# Nanobody variants against a bacterial DnaJ domain-containing protein

The target is a bacterial DnaJ domain-containing protein: KESEQIKIDKAYKLLNVSQGEELSEIKKRFKKLLYKYHPDRVYNQGQEVVDKYTLTFQSIQAAFETIQADKSTQTTLRAS

The starting nanobody, numbered sequentially along its chain: QVQLVESGGGPVEAGGSLRLSCAASGRTFSILVTAWFRQAPGKEREFLSVLIWTINATSIADSVKGRFTMSRDPAKITVYLQMNGLKPEDTAVYYCAASRRFIFPEFDDEDEYDDWGQGTQVTVSS

Predicted structure:
Amino acid sequence: KESEQIKIDKAYKLLNVSQGEELSEIKKRFKKLLYKYHPDRVYNQGQEVVDKYTLTFQSIQAAFETIQADKSTQTTLRAS
Amino acid sequence: QVQLVESGGGPVEAGGSLRLSCAASGRTFSILVTAWFRQAPGKEREFLSVLIWTINATSIADSVKGRFTMSRDPAKITVYLQMNGLKPEDTAVYYCAASRRFIFPEFDDEDEYDDWGQGTQVTVSS
Repeated sequence: KESEQIKIDKAYKLLNVSQGEELSEIKKRFKKLLYKYHPDRVYNQGQEVVDKYTLTFQSIQAAFETIQADKSTQTTLRAS
Repeated sequence: QVQLVESGGGPVEAGGSLRLSCAASGRTFSILVTAWFRQAPGKEREFLSVLIWTINATSIADSVKGRFTMSRDPAKITVYLQMNGLKPEDTAVYYCAASRRFIFPEFDDEDEYDDWGQGTQVTVSS
């Protein structure tokens, strides 16, 4: 079965961050990427461009959500 | 290294349908996106569609929207291109390509793709 670790690895790779970076630094990069690729920035450039940005935006959001969950799991394991 | 192998091409009558497959092997865990392109004789390679593995989402080029759809089988690490309503102008070599990098939003730029299959010929007769 495709493993949860592969999904996690892809999320870090997608945002071009390492798994050792602090969540606060990853969040800064995430916010910059969301702003850069927000579909509203291209609303007047045709539906194909809007769709590209929408897919990009969704991918960034999903990757960050995965990273947040991974960081929370890492904290729990270290505390135990 | 990722290896891509296209299949499912061949001759088809105008109005017909074909489903192309692209099977990935090797370091497939590194693939972030997979795309379909085609190249007709004497023409530049044309983007057709992309699949984003992490969210299972696709985008289809306007030129083929409504006729072509892209899907995947994650258990086989395979993507598909379903082509309906085929026309003689769809005659081309069809390629799948994969990227291991963040290439958004430029996923229609062939230069952004690291790994390419050898292609499968589709020939649509009138």

All structures and shifts in binding described here are computed predictions, and none has been checked by measurement.

1. The first variant changes F to S at position 29, in the binder's CDR1, where the ring packs on target I6. This is predicted to be advantageous, and it becomes the working design. S29 still touches I6, and binder T54 gains contact with target L14. A smaller side chain may let the loops settle more comfortably against the target.

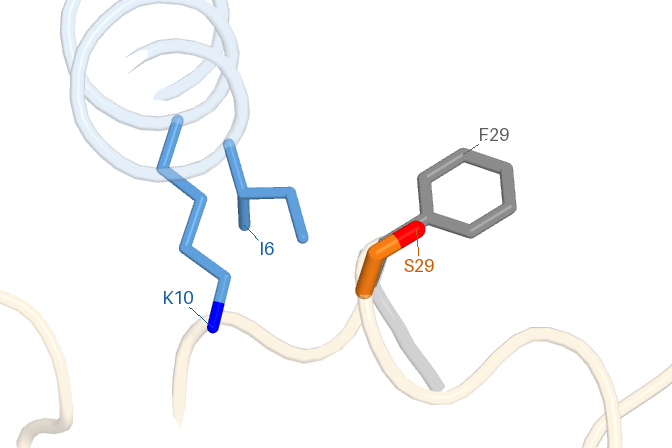
F to S at position 29 beside target I6 and K10, with the old side chain gray, the new one orange and target residues blue. These views use one predicted model apiece and draw its polar contacts as dashes; some don't hold up in repeat predictions, and the text doesn't count them.

2. The same serine, resting on target I6, goes from S to T at position 29. The change is predicted to be tolerated, and S29 stays. Threonine keeps the contact, and its extra methyl group seems to add nothing.

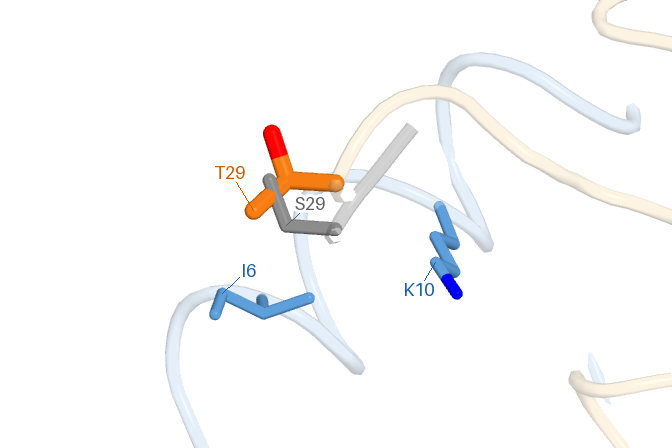
S to T at position 29, with target I6 and K10.

3. In CDR2, I to F at position 52 replaces a side chain that packs on target L55. The result is a predicted loss, so I52 stays. F52 still meets L55, while binder T28 gains a backbone hydrogen bond to target K10 and binder S30 packs on target K13. These contacts do not explain the loss, though a rigid ring may fit less well than isoleucine.

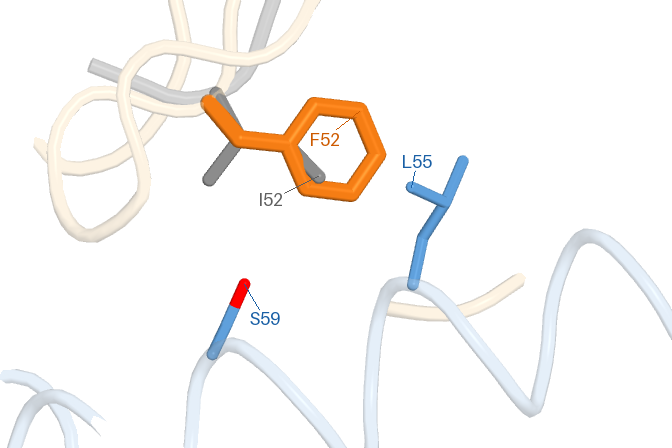
I to F at position 52, with target L55 and S59.

4. The CDR1 change T to Q at position 28 alters a residue that only grazes target K10. It is expected neither to help nor to hurt and is not kept. Q28 has no lasting contact with the target, which suggests a peripheral position.

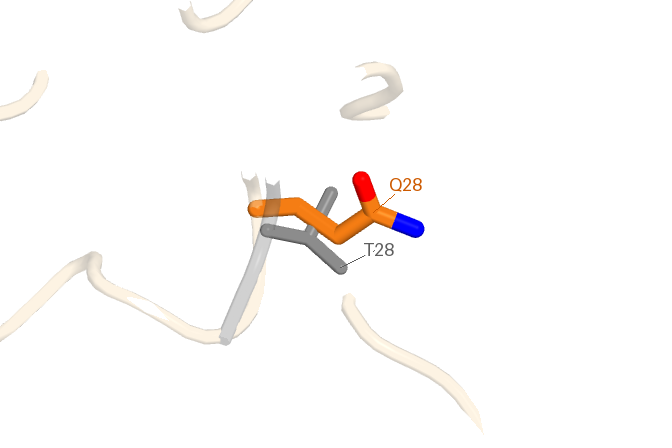
T to Q at position 28, with no target residue near enough to draw.

5. T to A at position 54 shortens a CDR2 residue lying against target K10 and L14. This is expected to hurt, and T54 remains. A54 reaches only K10, and binder L32 loses its packing on that lysine. Binder T28 and S29 gain backbone hydrogen bonds to K10, but these apparently cannot make up for the thinner packing.

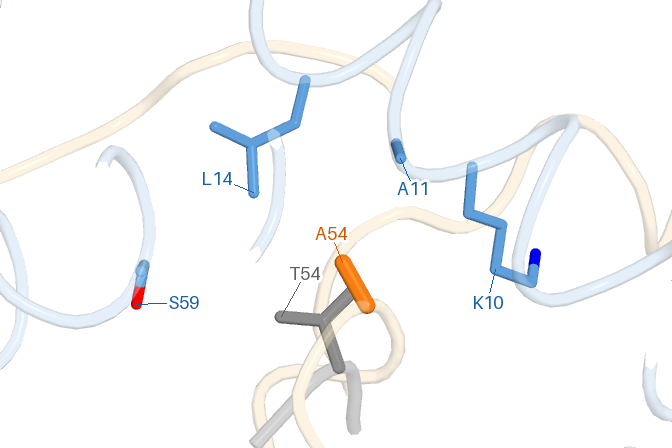
T to A at position 54, with target K10, A11, L14 and S59.

6. Next door, W to Q at position 53 removes a large ring that just brushes target K10. The predicted effect is neutral, and W53 stays. Glutamine touches K10 just as lightly, so the ring probably contributes little here.

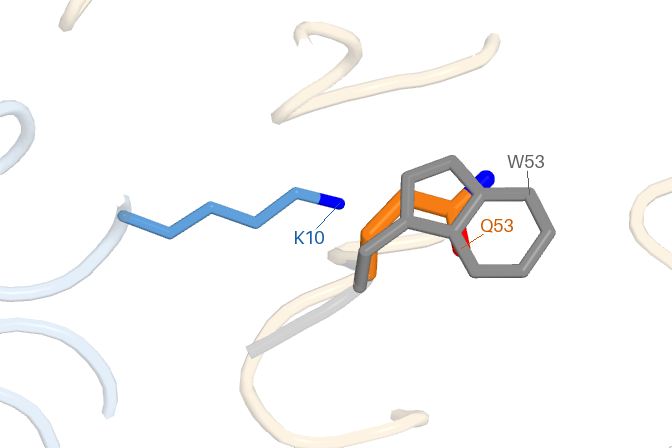
W to Q at position 53, with target K10.

7. In CDR3, F to S at position 107 replaces a ring packed on target K52 and L55. The change is predicted to be severely damaging and is dropped. The variant cannot be placed reliably on the target. The ring likely serves as an anchor, covering the leucine and the nonpolar stem of the lysine in a way serine cannot.

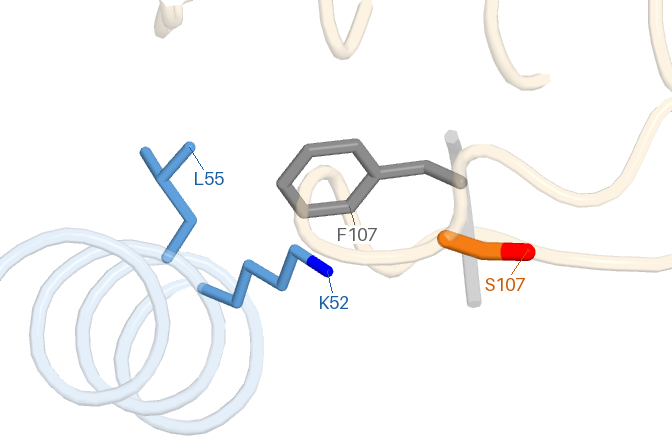
F to S at position 107, laid onto the earlier design's pose, with target K52 and L55.

8. I to N at position 31 alters a CDR1 residue that has a backbone hydrogen bond to target K10. It is predicted to be tolerated, and I31 is retained. N31 makes the same bond, consistent with a contact that depends little on the side chain.

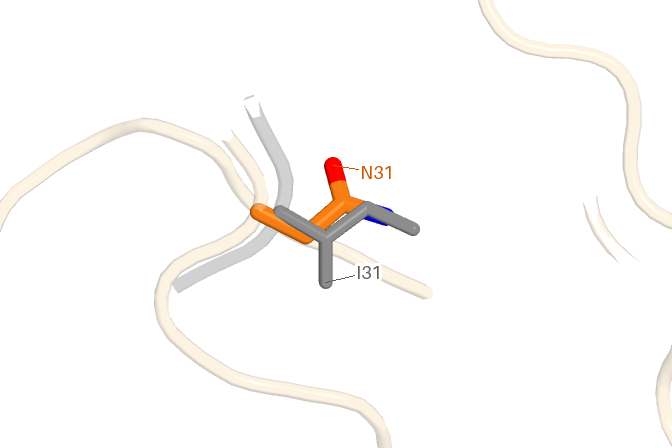
I to N at position 31, with no target residue near enough to draw.

9. This variant combines L to N at position 32 with F to D at position 107. The leucine packs on target K10 and K13, and the phenylalanine on target K52 and L55. Together they give a large predicted loss, and neither is kept. No dependable binding arrangement emerges. Losing the ring could be enough, as in variant 7, so the effect of N32 is unknown.

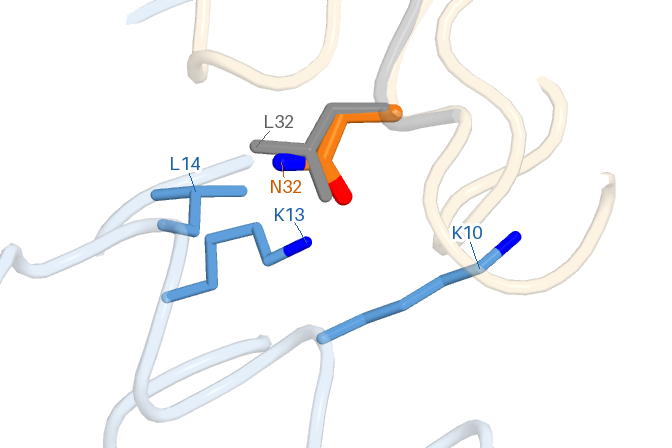
L to N at position 32, laid onto the earlier design's pose, with target K10, K13 and L14.

10. D to N at position 108 removes a CDR3 charge that forms a salt bridge with target K52 but also lies near the like-charged target E48. There is no clear predicted gain or loss, so D108 stays. N108 hardly meets K52, and binder E106 takes over the salt bridge. Binder T54 loses target L14, and binder F102 loses target I60. The replacement bridge and the relief from repulsion may offset what is given up.

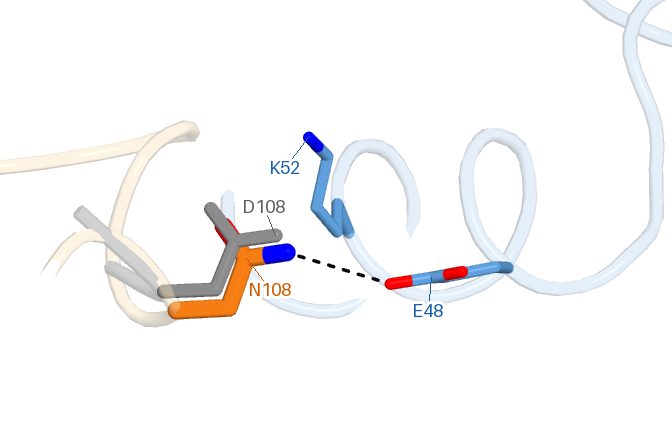
D to N at position 108, with target E48 and K52.

11. Back in CDR1, S to T at position 30 enlarges a residue in faint contact with target K13. Predicted binding is about the same, and the change is set aside. T30 is equally marginal, so the added methyl appears to find nothing to pack on.

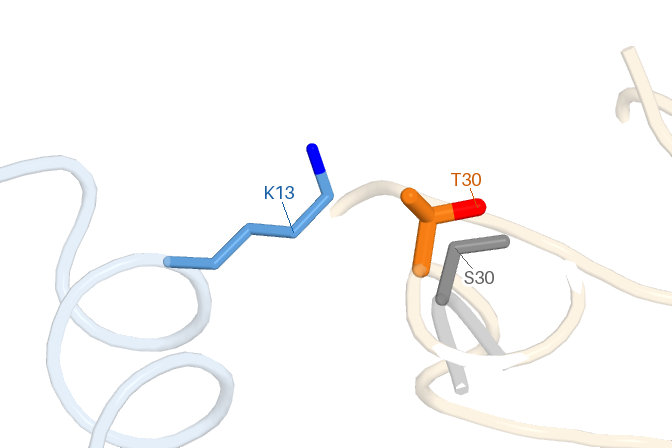
S to T at position 30, with target K13.

12. T to V at position 58 affects a CDR2 residue with no consistent target contact. This is predicted to be tolerated and is not adopted. V58 also stays clear of the target, which probably explains why losing the hydroxyl matters little.

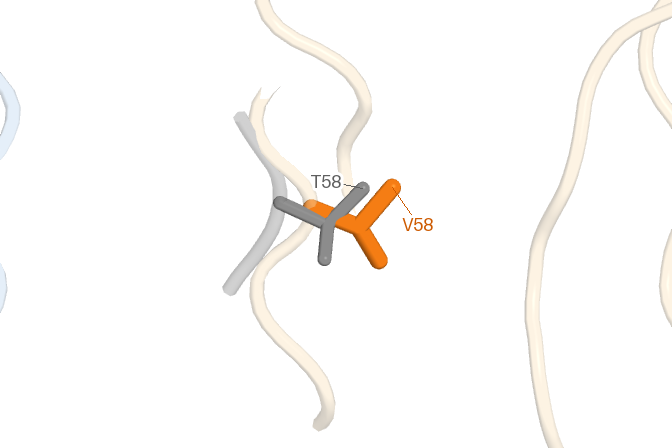
T to V at position 58, with no target residue near enough to draw.

13. Two CDR3 changes come together, R to W at position 100 and F to Y at position 104. The arginine grazes target K13, and the phenylalanine packs on target T56. The pair is expected to hurt and is discarded. W100 gains a backbone hydrogen bond to K13, and Y104 touches target L14 as well as T56. However, binder T54 loses L14 and binder F102 loses target I60. The added bulk may displace existing packing, though neither change can be singled out.

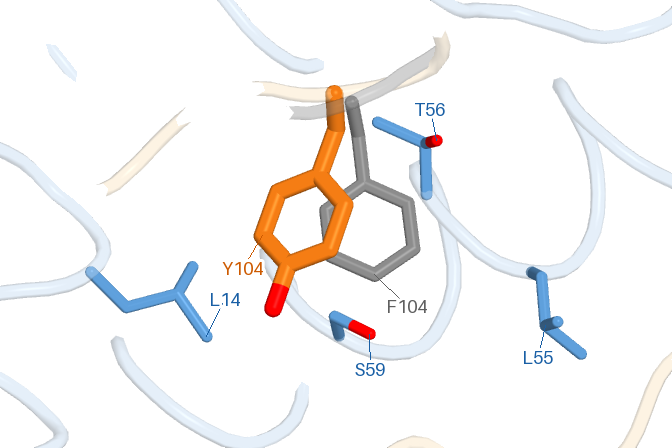
F to Y at position 104, with target L14, L55, T56 and S59.

14. Also in CDR3, P to E at position 105 is paired with F to M at position 107. The proline sits against target Y37, K52 and Y53, and the phenylalanine against target K52 and L55. The combination is predicted to be damaging, and both original residues stay. The variant's position on the target is uncertain. Glutamate may loosen the loop, or methionine may be a poor substitute for a flat ring, but the two effects cannot be separated.

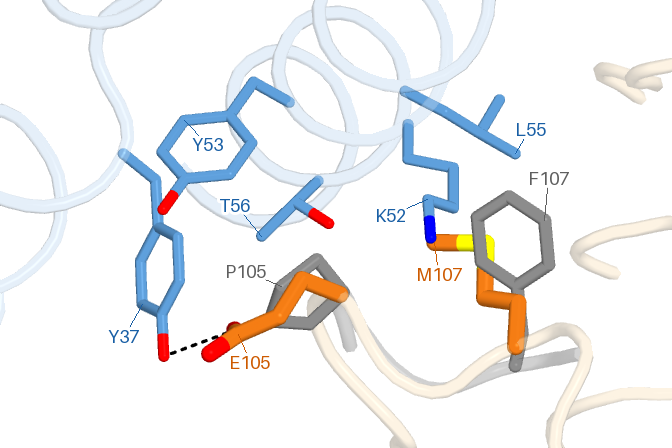
P to E at position 105 and F to M at position 107, with target Y37, K52, Y53, L55 and T56.

15. T to L at position 54 returns to the CDR2 residue that packs on target K10 and L14. A large predicted gain makes this the working design. L54 packs instead on target K7, A11, A62 and A63, and binder S29 gains a backbone hydrogen bond to K10. The small alanines likely leave a nonpolar hollow between helices that leucine can fill, which also fits the loss predicted when this side chain is shortened.

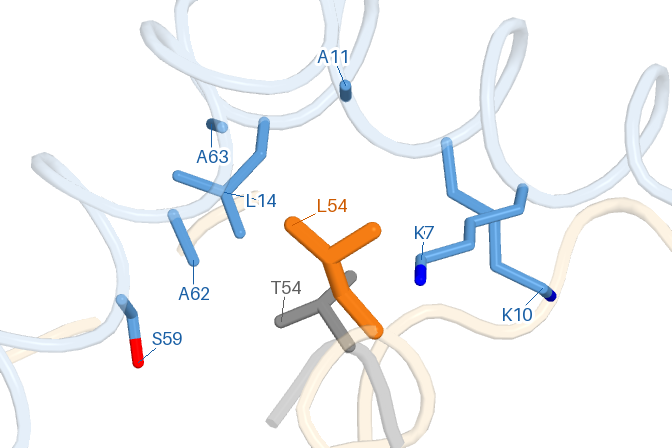
T to L at position 54, with target K7, K10, A11, L14, S59, A62 and A63.

16. I to H at position 52 again replaces the isoleucine resting on target L55. It is expected to hurt badly, and I52 is kept. H52 still contacts L55, so the contacts alone do not explain the result. Together with variant 3, it suggests that rings fit poorly here and that a polar ring is especially costly beside leucine.

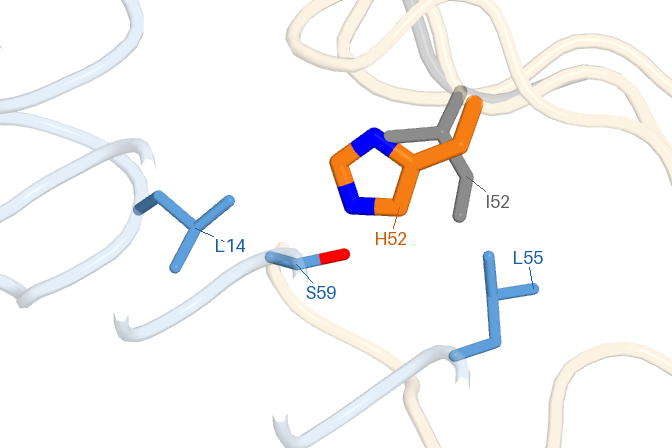
I to H at position 52, with target L14, L55 and S59.

17. S to D at position 30 accompanies F to G at position 104. The serine lightly touches target K13, while the phenylalanine packs on target T56. The pair is expected to help, and both enter the working design. D30 forms a salt bridge and a backbone hydrogen bond with K13, while G104 only skims target Y37 and T56. In the binder's framework, D62 gains a backbone hydrogen bond to target E48, and K65 a salt bridge with target D51. Binder F102 trades target I60 for S59, and binder D108 is no longer close to E48. The new charge pairing, a less crowded CDR3, or both could be responsible.

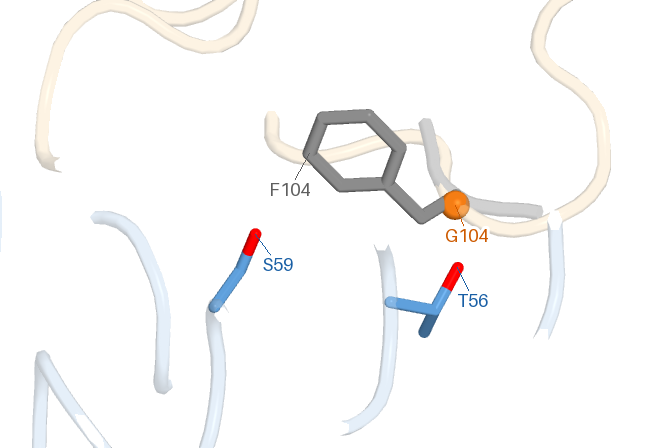
F to G at position 104, with target T56 and S59.

18. R to E at position 100 reverses the charge of a CDR3 residue in slight contact with target K13. The change is predicted to be tolerated, and R100 stays. E100 makes a backbone hydrogen bond to K13 but no salt bridge, perhaps because binder D30 already pairs with that lysine.

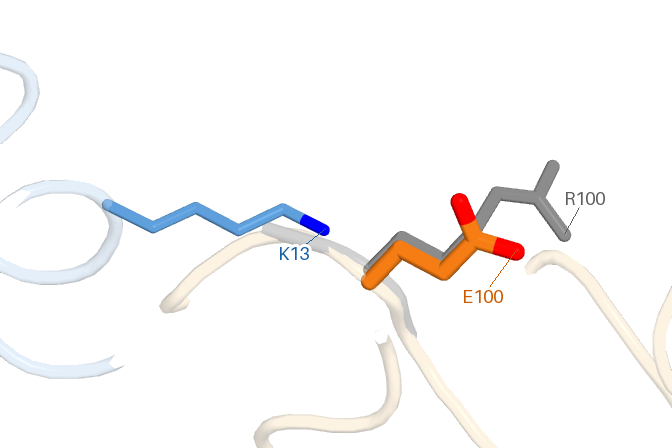
R to E at position 100, with target K13.

The best design overall is variant 17, which carries S29, D30, L54 and G104. It shows a large predicted gain over the start, and its interface is modelled with confidence.

Its sequence is: QVQLVESGGGPVEAGGSLRLSCAASGRTSDILVTAWFRQAPGKEREFLSVLIWLINATSIADSVKGRFTMSRDPAKITVYLQMNGLKPEDTAVYYCAASRRFIGPEFDDEDEYDDWGQGTQVTVSS

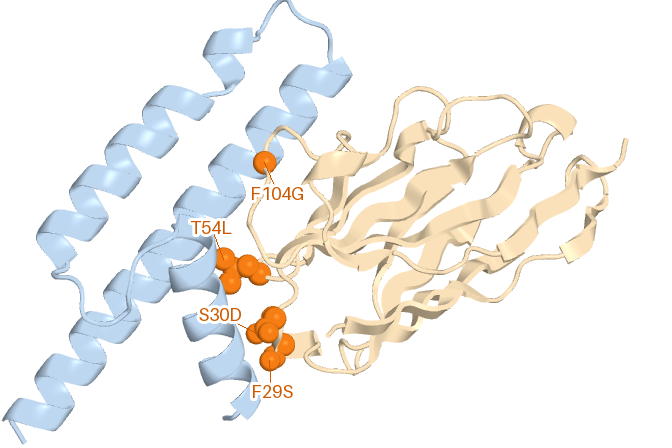
The final complex, with the target pale blue, the binder pale orange and the side chains that differ from the start as orange spheres.

On this helical surface, the predictions favor well-fitted nonpolar packing. The clearest preferences are leucine at binder position 54, against target K7, A11, A62 and A63, isoleucine at 52, against target L55, and phenylalanine at 107, against target K52 and L55. Binder L32, I55, F102 and P105 extend the packing, although none is varied alone.

Around that core, the predictions favor a small residue at binder position 29 and, as a pair, aspartate at 30 facing target K13 with glycine at 104. Salt bridges from binder K65 to target D51 and from binder D108 to target K52 complete the modelled interface, though the latter appears replaceable. Binder positions 28, 31, 53, 58 and 100 accept the single changes tried without predicted benefit.

The predictions argue against rings at binder position 52, a shortened side chain at 54, and a small polar residue at 107. They also disfavor tryptophan at 100 combined with tyrosine at 104, and glutamate at 105 combined with methionine at 107.